# Reading a nanobody interface on a SpoVT-AbrB domain-containing protein

A phenylalanine near the beginning of the target chain sits on a strand, with several nanobody side chains gathered around it. The target is a SpoVT-AbrB domain-containing protein from Bacillaceae.

Target sequence: MVIFTGKTYKNDKGYLYIPVTWREEFNLRSGKVVGIDYKNDCLVIDSKPSREYKQKIDSKGNLTIPLDLREKLHSNNFHIIIEQLEERIILAPILD

Starting nanobody: EVQLVESGGGVVQPGRSLRLSCAASGFTFSDDKMHWVRQAPGKGLEWIGNIDTGGSTEYNPSLKSLVTISRDDSTNTLYLQMNSLRAEDTAIYYCARQAYDDQYGNGQPITEFSWGKGTLVTVSS

Structure prediction before any mutation:
């Protein structure tokens, strides 16, 4: 099931807040390491071990997006989308 | 280049029906799941529903009695039929493509989303 959260990620801020509901469902507690991959101005975030980038979730539920990835992104605003069964978060560009 | 172009929006009276279209190009339309979403003035995105490659649909439970999603793979067109329109249905309506690629990188699955620019529906007397 795909869930359009109605929340956005802003690349000029460089951190993603993961709502507590999804953090609890996906076992993404503080200190958990997640993987991030890039394709076609989207970021894909989950716990698969072979993702290109690794980041820890901080104590407030934020995930810092690495500068290298931020520089690849063309859009500044992204929809936060949940692939619930895959336990995956997608950042998809918002068209201006 | 992936392109999604919504059409069929406009001003309609309450109680009427409206059919929106989404013309797709730049990808193999029949391979991808397609979604309809909308955004009312001053509100966030609201998911309407989707249609899978096999024609199976899922709907937002609050809208399922009012909407029908269909696809025509021979014309690369996605449709949204809306019935019994109300003022609260005033919104920009977007189609979205959900593309799955299991050959990304080291064979890791990845999903990407592409969006149209939307078509405005205004329900007003």
């Amino acid at each position: 099931m795909v869930i359009f959260t109605g929340k956005t990620y802003k690349n000029d801020k460089g951190y993603l807040y993961i709502p507590v509901t999804w953090r609890e469902e996906f076992n993404l507690r503080s200190g958990k390491v997640v993987g991030i991959d890039y394709k076609n101005d989207c970021l894909v975030i989950d716990s698969k071990p072979s993702r290109e980038y690794k980041q820890k979730i901080d104590s407030k539920g934020n995930l810092t997006i690495p500068l290298d990835l931020r520089e690849k992104l063309h859009s500044n605003n992204f929809h936060i989308i949940i692939e619930q069964l895959e336990e995956r978060i997608i950042l998809a560009p918002i068209l201006d | 280049e992936v392109q999604l172009v919504e059409s069929g929006g406009g001003v309609v009276q309450p109680g009427r029906s409206l059919r929106l279209s989404c013309a797709a190009s730049g990808f193999t339309f029949s391979d991808d799941k397609m979604h309809w979403v909308r955004q009312a003035p001053g509100k966030g995105l609201e998911w309407i529903g989707n249609i899978d490659t096999g024609g199976s649909t899922e709907y937002n439970p609050s809208l399922k009695s009012l909407v029908t999603i269909s696809r025509d793979d021979s014309t690369n067109t996605l449709y949204l039929q809306m019935n019994s329109l109300r003022a609260e249905d005033t919104a920009i309506y977007y189609c979205a493509r959900q593309a799955y690629d299991d050959q990304y990188g080291n064979g890791q699955p990845i999903t990407e989303f592409s969006w149209g620019k939307g078509t405005l529906v205004t329900v007003s007397s």

All structures and binding outcomes here are computed, not measured. Numbering is sequential along each chain, with no antibody scheme.

## p.Tyr104Phe/p.Thr111Val/p.Glu112Thr

Does this candidate bind more poorly than the starting nanobody, as a colleague thinks?

No, it is predicted to bind more strongly and becomes the running best. In the binder's CDR3 loop, Phe104 still lies against target Asp37 and Lys39 but loses tyrosine's hydrogen bond to the Tyr38 backbone. Val111 trades a hydrogen bond with target Glu83 for contact with Ile90, while Thr112 keeps the bond to target Asn40 and adds Lys39. Framework Trp115 gains a hydrogen bond to the target's Pro93 backbone. No single edit can take the credit.

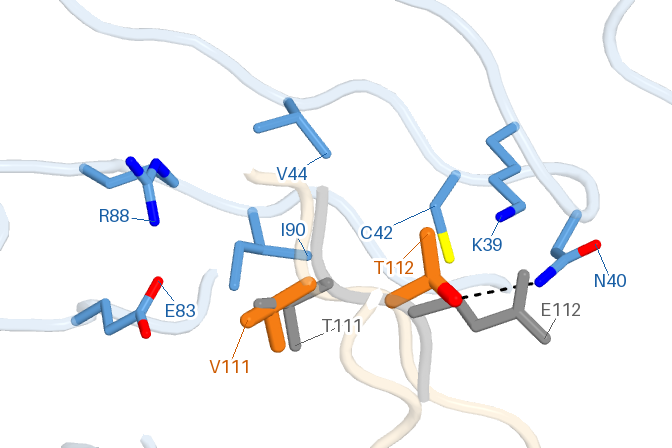
Edits p.Glu112Thr and p.Thr111Val near target Asn40, Glu83 and Ile90, with old side chains gray, new ones orange and target residues blue. These views use one predicted model apiece and draw its polar contacts as dashes; the discussion ignores those that don't recur across predictions.

## p.Ile110Tyr

Is binding worse or better with p.Ile110Tyr?

Far worse, by prediction. Binder Ile110 rests against target Lys39 and Val44, and the candidate cannot be placed reliably. Tyrosine may be too bulky for this strand surface.

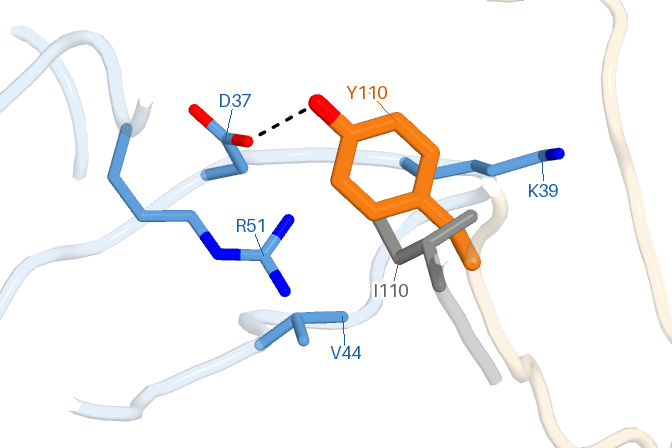
Edit p.Ile110Tyr beside target Asp37, Lys39, Val44 and Arg51.

## p.Pro109Ser

Does p.Pro109Ser retain less affinity than the running best?

Yes, its predicted affinity is far lower, with no dependable binding arrangement. The backbone of binder Pro109 hydrogen-bonds to target Arg51. Serine could offer the same bond, so the loss may lie in proline's stiffening of the loop.

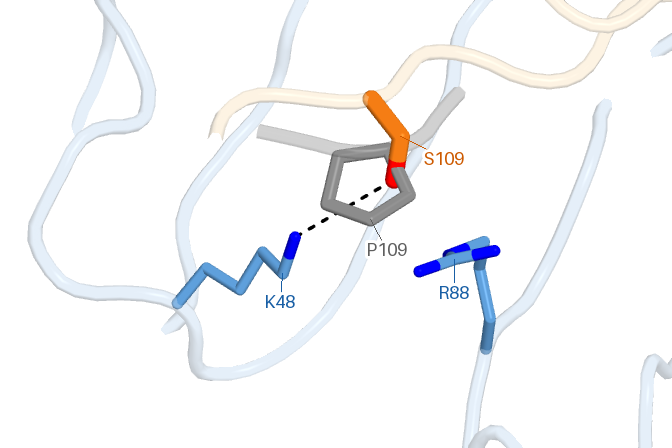
Edit p.Pro109Ser with target Lys48 and Arg88.

## p.Gln98Phe

Is it true that p.Gln98Phe weakens binding?

Yes, modelled binding is much weaker. Binder Gln98 only grazes target Val2, and phenylalanine only grazes Phe4. The nanobody shifts, gaining contacts with target Met1 but losing the salt bridge from its Asp101 to target Lys39. Accommodating the ring seems to unsettle other contacts.

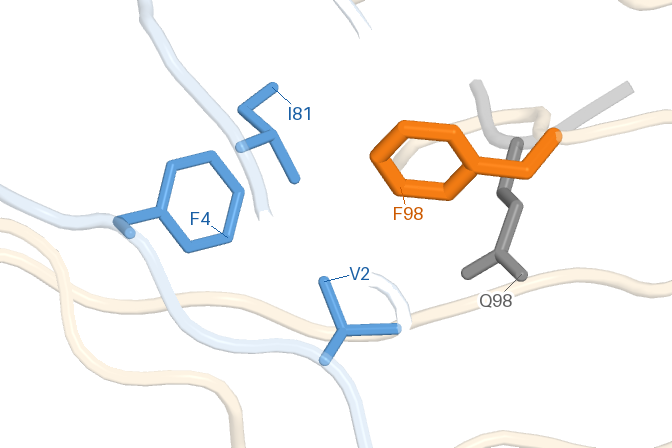
Edit p.Gln98Phe near target Val2, Phe4 and Ile81.

## p.Asp101Leu

Does p.Asp101Leu make binding worse or better?

Much worse in the prediction, which finds no convincing complex. Leucine cannot replace the salt bridge between binder Asp101 and target Lys39, suggesting that this charge pair helps anchor CDR3.

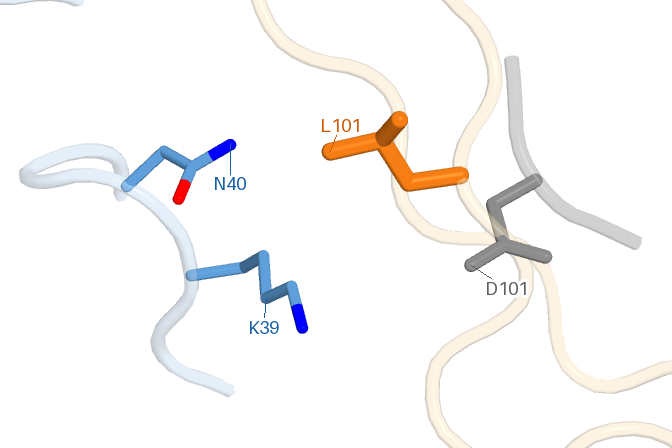
Edit p.Asp101Leu beside target Lys39 and Asn40.

## p.Phe113Gly

Is less affinity left after p.Phe113Gly?

Yes, far less is predicted. Binder Phe113 covers a hydrophobic patch of target Val2, Phe4, Ile81 and Ile90. The candidate has no trustworthy placement, probably because glycine leaves that patch bare and loosens the loop.

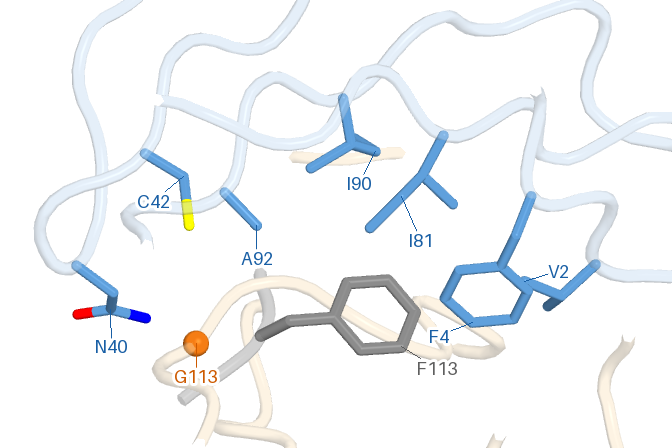
Edit p.Phe113Gly among target Val2, Phe4, Ile81 and Ile90.

## p.Asp101Gly/p.Val111Trp/p.Phe113Leu

A colleague expects poorer binding from these three edits. Do the predictions agree?

Yes, predicted binding is far poorer, and the complex is uncertain. The edits remove the charge facing target Lys39, add bulk beside Glu83 and Ile90, and shrink the side chain on the hydrophobic patch. Their separate costs are unknown.

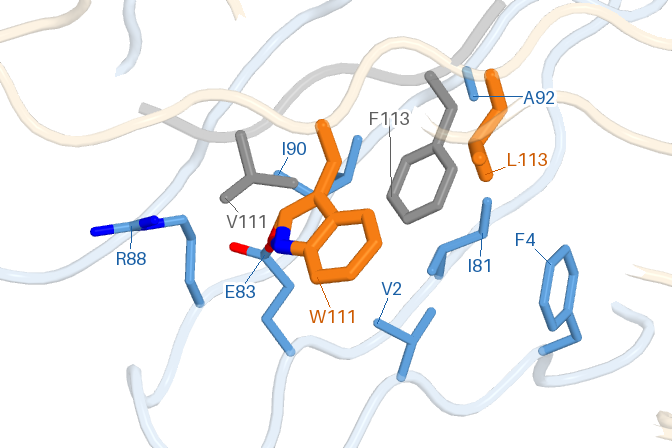
Edits p.Phe113Leu and p.Val111Trp near target Phe4, Ile81, Glu83 and Ile90.

## p.Phe104Ser

Is binding worse or better with p.Phe104Ser?

Worse, as computed. Binder Phe104 leans on target Asp37 and Lys39, whereas serine makes no lasting contact. It is probably too short to reach them.

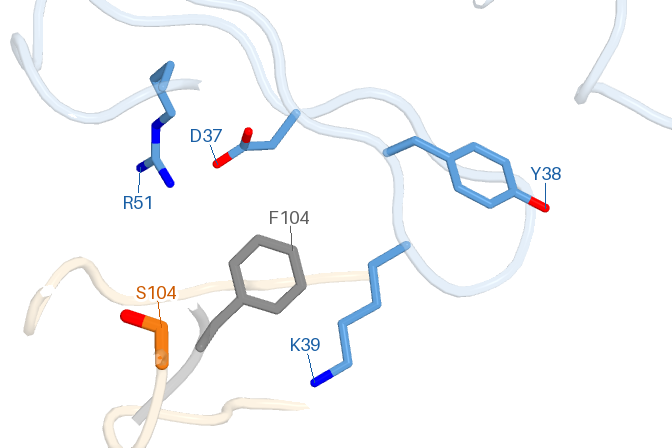
Edit p.Phe104Ser with target Asp37, Tyr38, Lys39 and Arg51.

## p.Phe104His

Does p.Phe104His hold less affinity than the running best?

Yes, it is expected to hold less. Histidine also fails to stay against target Asp37 and Lys39, and binder Gln108 loses its packing against target Ser50. A smaller, more polar ring apparently cannot stand in for phenylalanine.

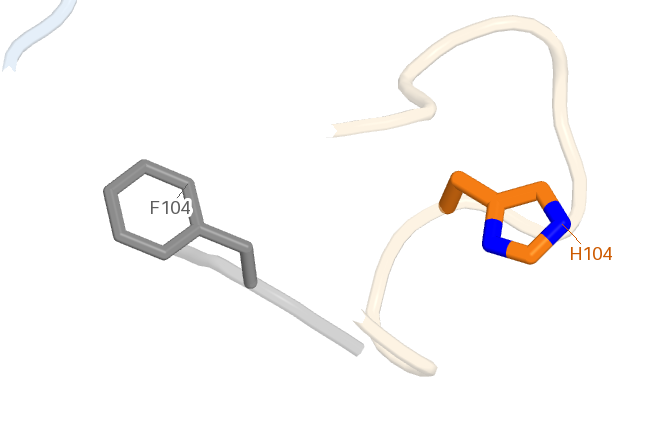
Edit p.Phe104His, with the old binder laid onto the new pose and no target residue near enough to draw.

## p.Pro109Lys

Is a colleague justified in suspecting poorer binding with p.Pro109Lys?

Yes, predicted binding falls sharply. Where proline's backbone bonds to target Arg51, lysine yields no reliable structure to inspect. As with serine, a lost constraint on loop shape is a plausible cause.

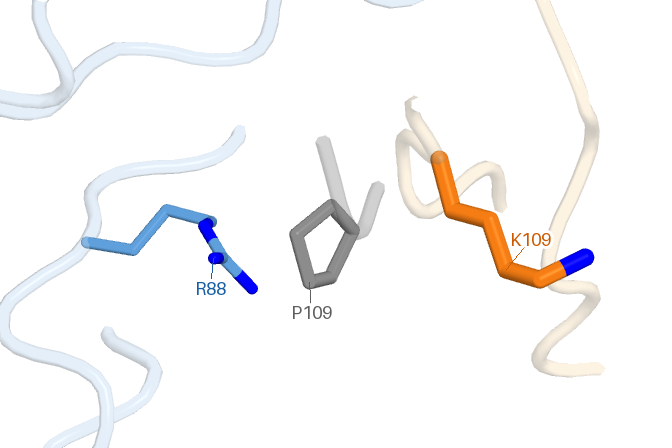
Edit p.Pro109Lys with target Arg88.

## p.Val111Thr

Does binding fare worse or better with p.Val111Thr?

Better, by prediction, and this candidate becomes the running best. Returning to the starting threonine restores the hydrogen bond to target Glu83 while keeping contact with Ile90. Threonine resembles valine in shape, so its hydroxyl probably supplies the gain.

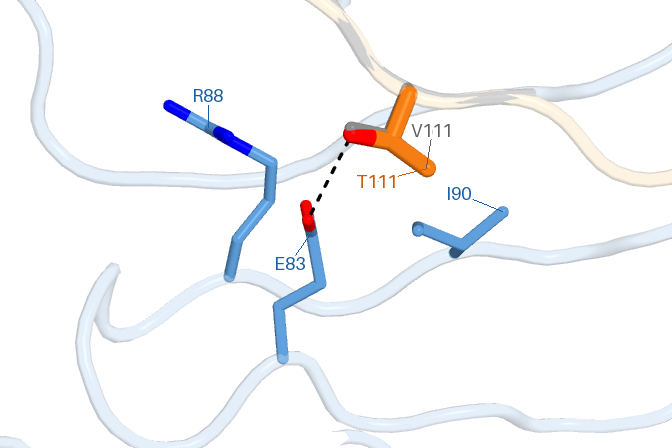
Edit p.Val111Thr beside target Glu83, Arg88 and Ile90.

## p.Gln108Thr

Does p.Gln108Thr retain less affinity than the running best?

No, it is predicted to hold more, and the edit is carried forward. Like glutamine, binder Thr108 touches Lys48 and hydrogen-bonds to Ser50 in a target loop, though it no longer packs against Ser50. The contacts do not explain the gain, but a shorter side chain may be easier to hold still.

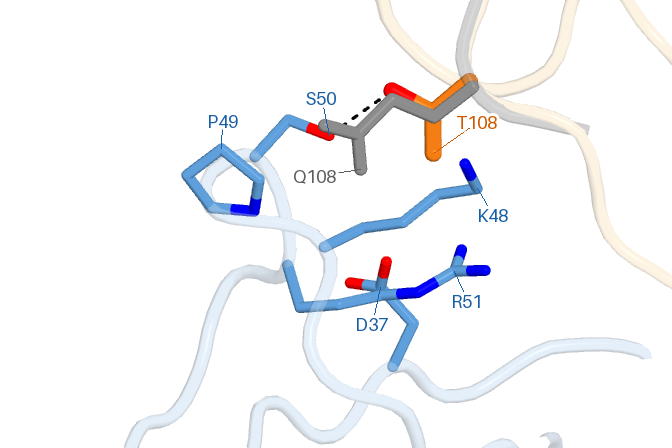
Edit p.Gln108Thr near target Lys48, Pro49, Ser50 and Arg51.

## p.Phe113Arg

Is it true that p.Phe113Arg binds more poorly?

Yes, far more poorly in the model. The nanobody sits differently, with Arg113 away from the hydrophobic patch, touching target Pro93 and Leu95 and forming a salt bridge with Asp41. The patch likely cannot accommodate a charge.

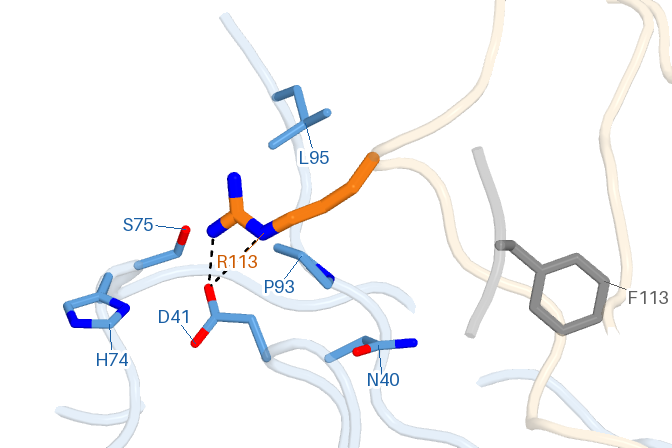
Edit p.Phe113Arg near target Asp41, Pro93 and Leu95, with the old binder laid onto the new pose.

## p.Phe113Trp

Is binding worse or better with p.Phe113Trp?

Predicted binding is worse. Tryptophan reaches the same hydrophobic residues as phenylalanine, but binder His35, Leu45 and Trp115 lose contact with target Phe4, His79 and Ala92, respectively. Although binder Gln98 gains a hydrogen bond to target Glu83, the larger ring may prop the surfaces apart.

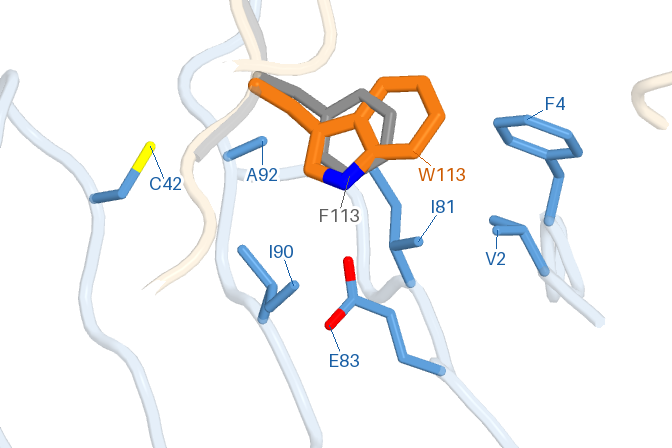
Edit p.Phe113Trp among target Val2, Phe4, Ile81 and Ile90.

## p.Thr112Met

Does p.Thr112Met leave the nanobody with less affinity?

Yes, much less is predicted. Methionine still touches target Lys39, Asn40 and Cys42 but lacks threonine's hydrogen bond to Asn40. Binder Trp115 also loses its hold on target Ala92 and Pro93. A polar partner for Asn40 seems to matter.

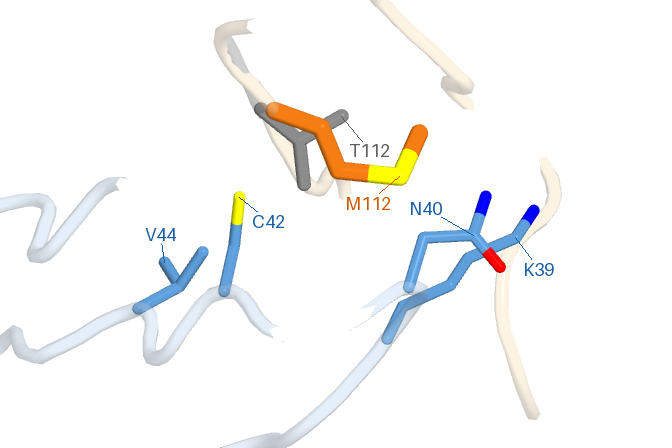
Edit p.Thr112Met beside target Lys39, Asn40, Cys42 and Val44.

## p.Thr111Arg

A colleague thinks p.Thr111Arg weakens binding. Does it?

Yes, greatly, according to the prediction. Arginine forms salt bridges with target Glu83 and Glu86, but gives up threonine's contact with Ile90 and approaches the like-charged Arg88. Binder Thr112 also loses its bond to target Asn40. Repulsion and bulk probably outweigh the new charge pairs.

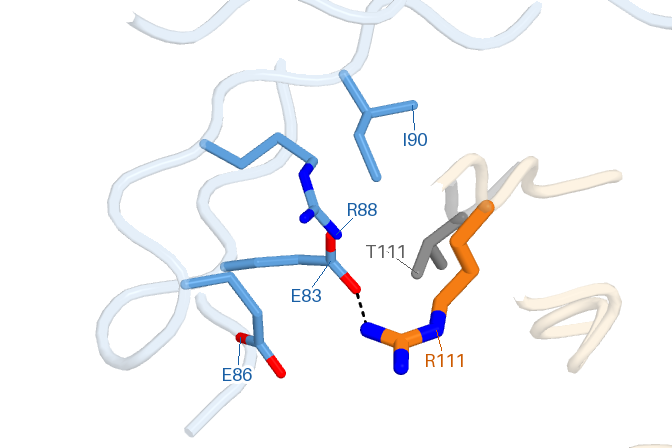
Edit p.Thr111Arg with target Glu83, Glu86, Arg88 and Ile90.

## p.His35Met/p.Ile110Gln/p.Thr112Ile

Is binding worse or better with these edits together?

Far worse as computed, with no credible placement. In the running best, CDR1 His35 touches target Phe4, binder Ile110 meets target Lys39 and Val44, and binder Thr112 bonds to target Asn40. Swapping polar and nonpolar character in CDR3 may hurt, but no edit is isolated.

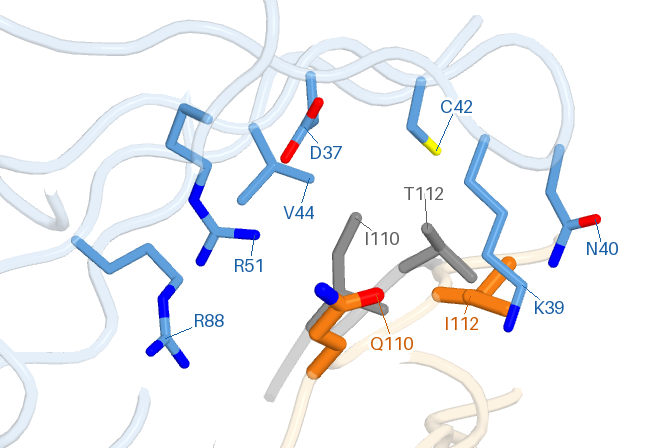
Edits p.Ile110Gln and p.Thr112Ile near target Lys39, Asn40 and Val44, with the candidate laid onto the earlier pose.

## p.Ile110Trp/p.Thr112Phe/p.Phe113Asp

Does this combination retain less affinity than the running best?

Yes, far less is expected, and its position on the target is unresolved. Large rings replace the side chains facing target Val44 and Asn40, and a charge replaces the ring on the hydrophobic patch. Any of these could contribute.

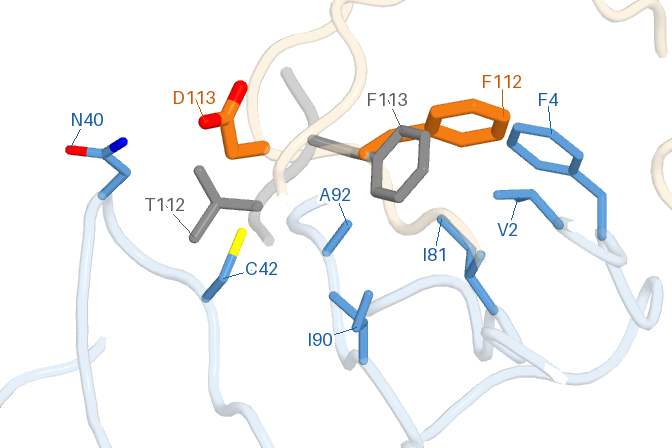
Edits p.Thr112Phe and p.Phe113Asp near target Phe4, Asn40, Cys42 and Ile81, with the candidate laid onto the earlier pose.

## What does this target want from a binder?

The best candidate overall carries p.Tyr104Phe/p.Gln108Thr/p.Glu112Thr. It is predicted to bind far better than the start, through a confidently modelled interface.

Final sequence: EVQLVESGGGVVQPGRSLRLSCAASGFTFSDDKMHWVRQAPGKGLEWIGNIDTGGSTEYNPSLKSLVTISRDDSTNTLYLQMNSLRAEDTAIYYCARQAYDDQFGNGTPITTFSWGKGTLVTVSS

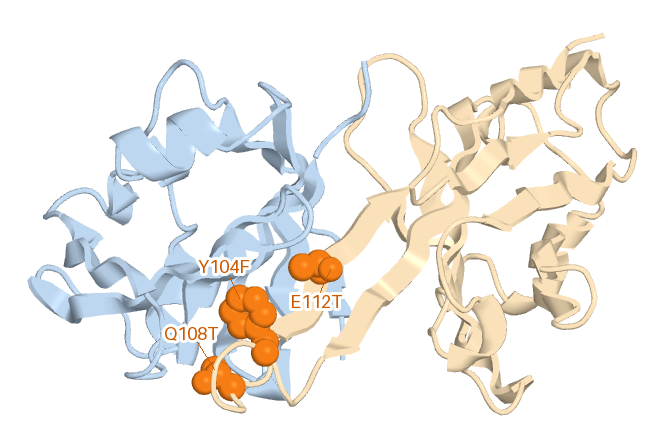
The whole final complex, with the target pale blue, the binder pale orange and side chains that differ from the start as orange spheres.

The predictions favor a hydrophobic center, with binder Phe113 on target Val2, Phe4, Ile81 and Ile90. Binder His35, Val37 and Trp47 surround target Phe4, while binder Leu45 and Trp115 meet target His79.

Along CDR3, they favor an acid at 101 for target Lys39, phenylalanine at 104, proline at 109 and a compact hydrophobic isoleucine at 110. Threonines at 108, 111 and 112 provide small hydrogen-bonding partners for target Ser50, Glu83 and Asn40, respectively.

They disfavor removing, enlarging or charging the side chain at binder position 113, replacing Pro109, or placing smaller polar residues at 104. Large rings at 98 or 110, arginine at 111 and nonpolar replacements at 101 or 112 are also best avoided.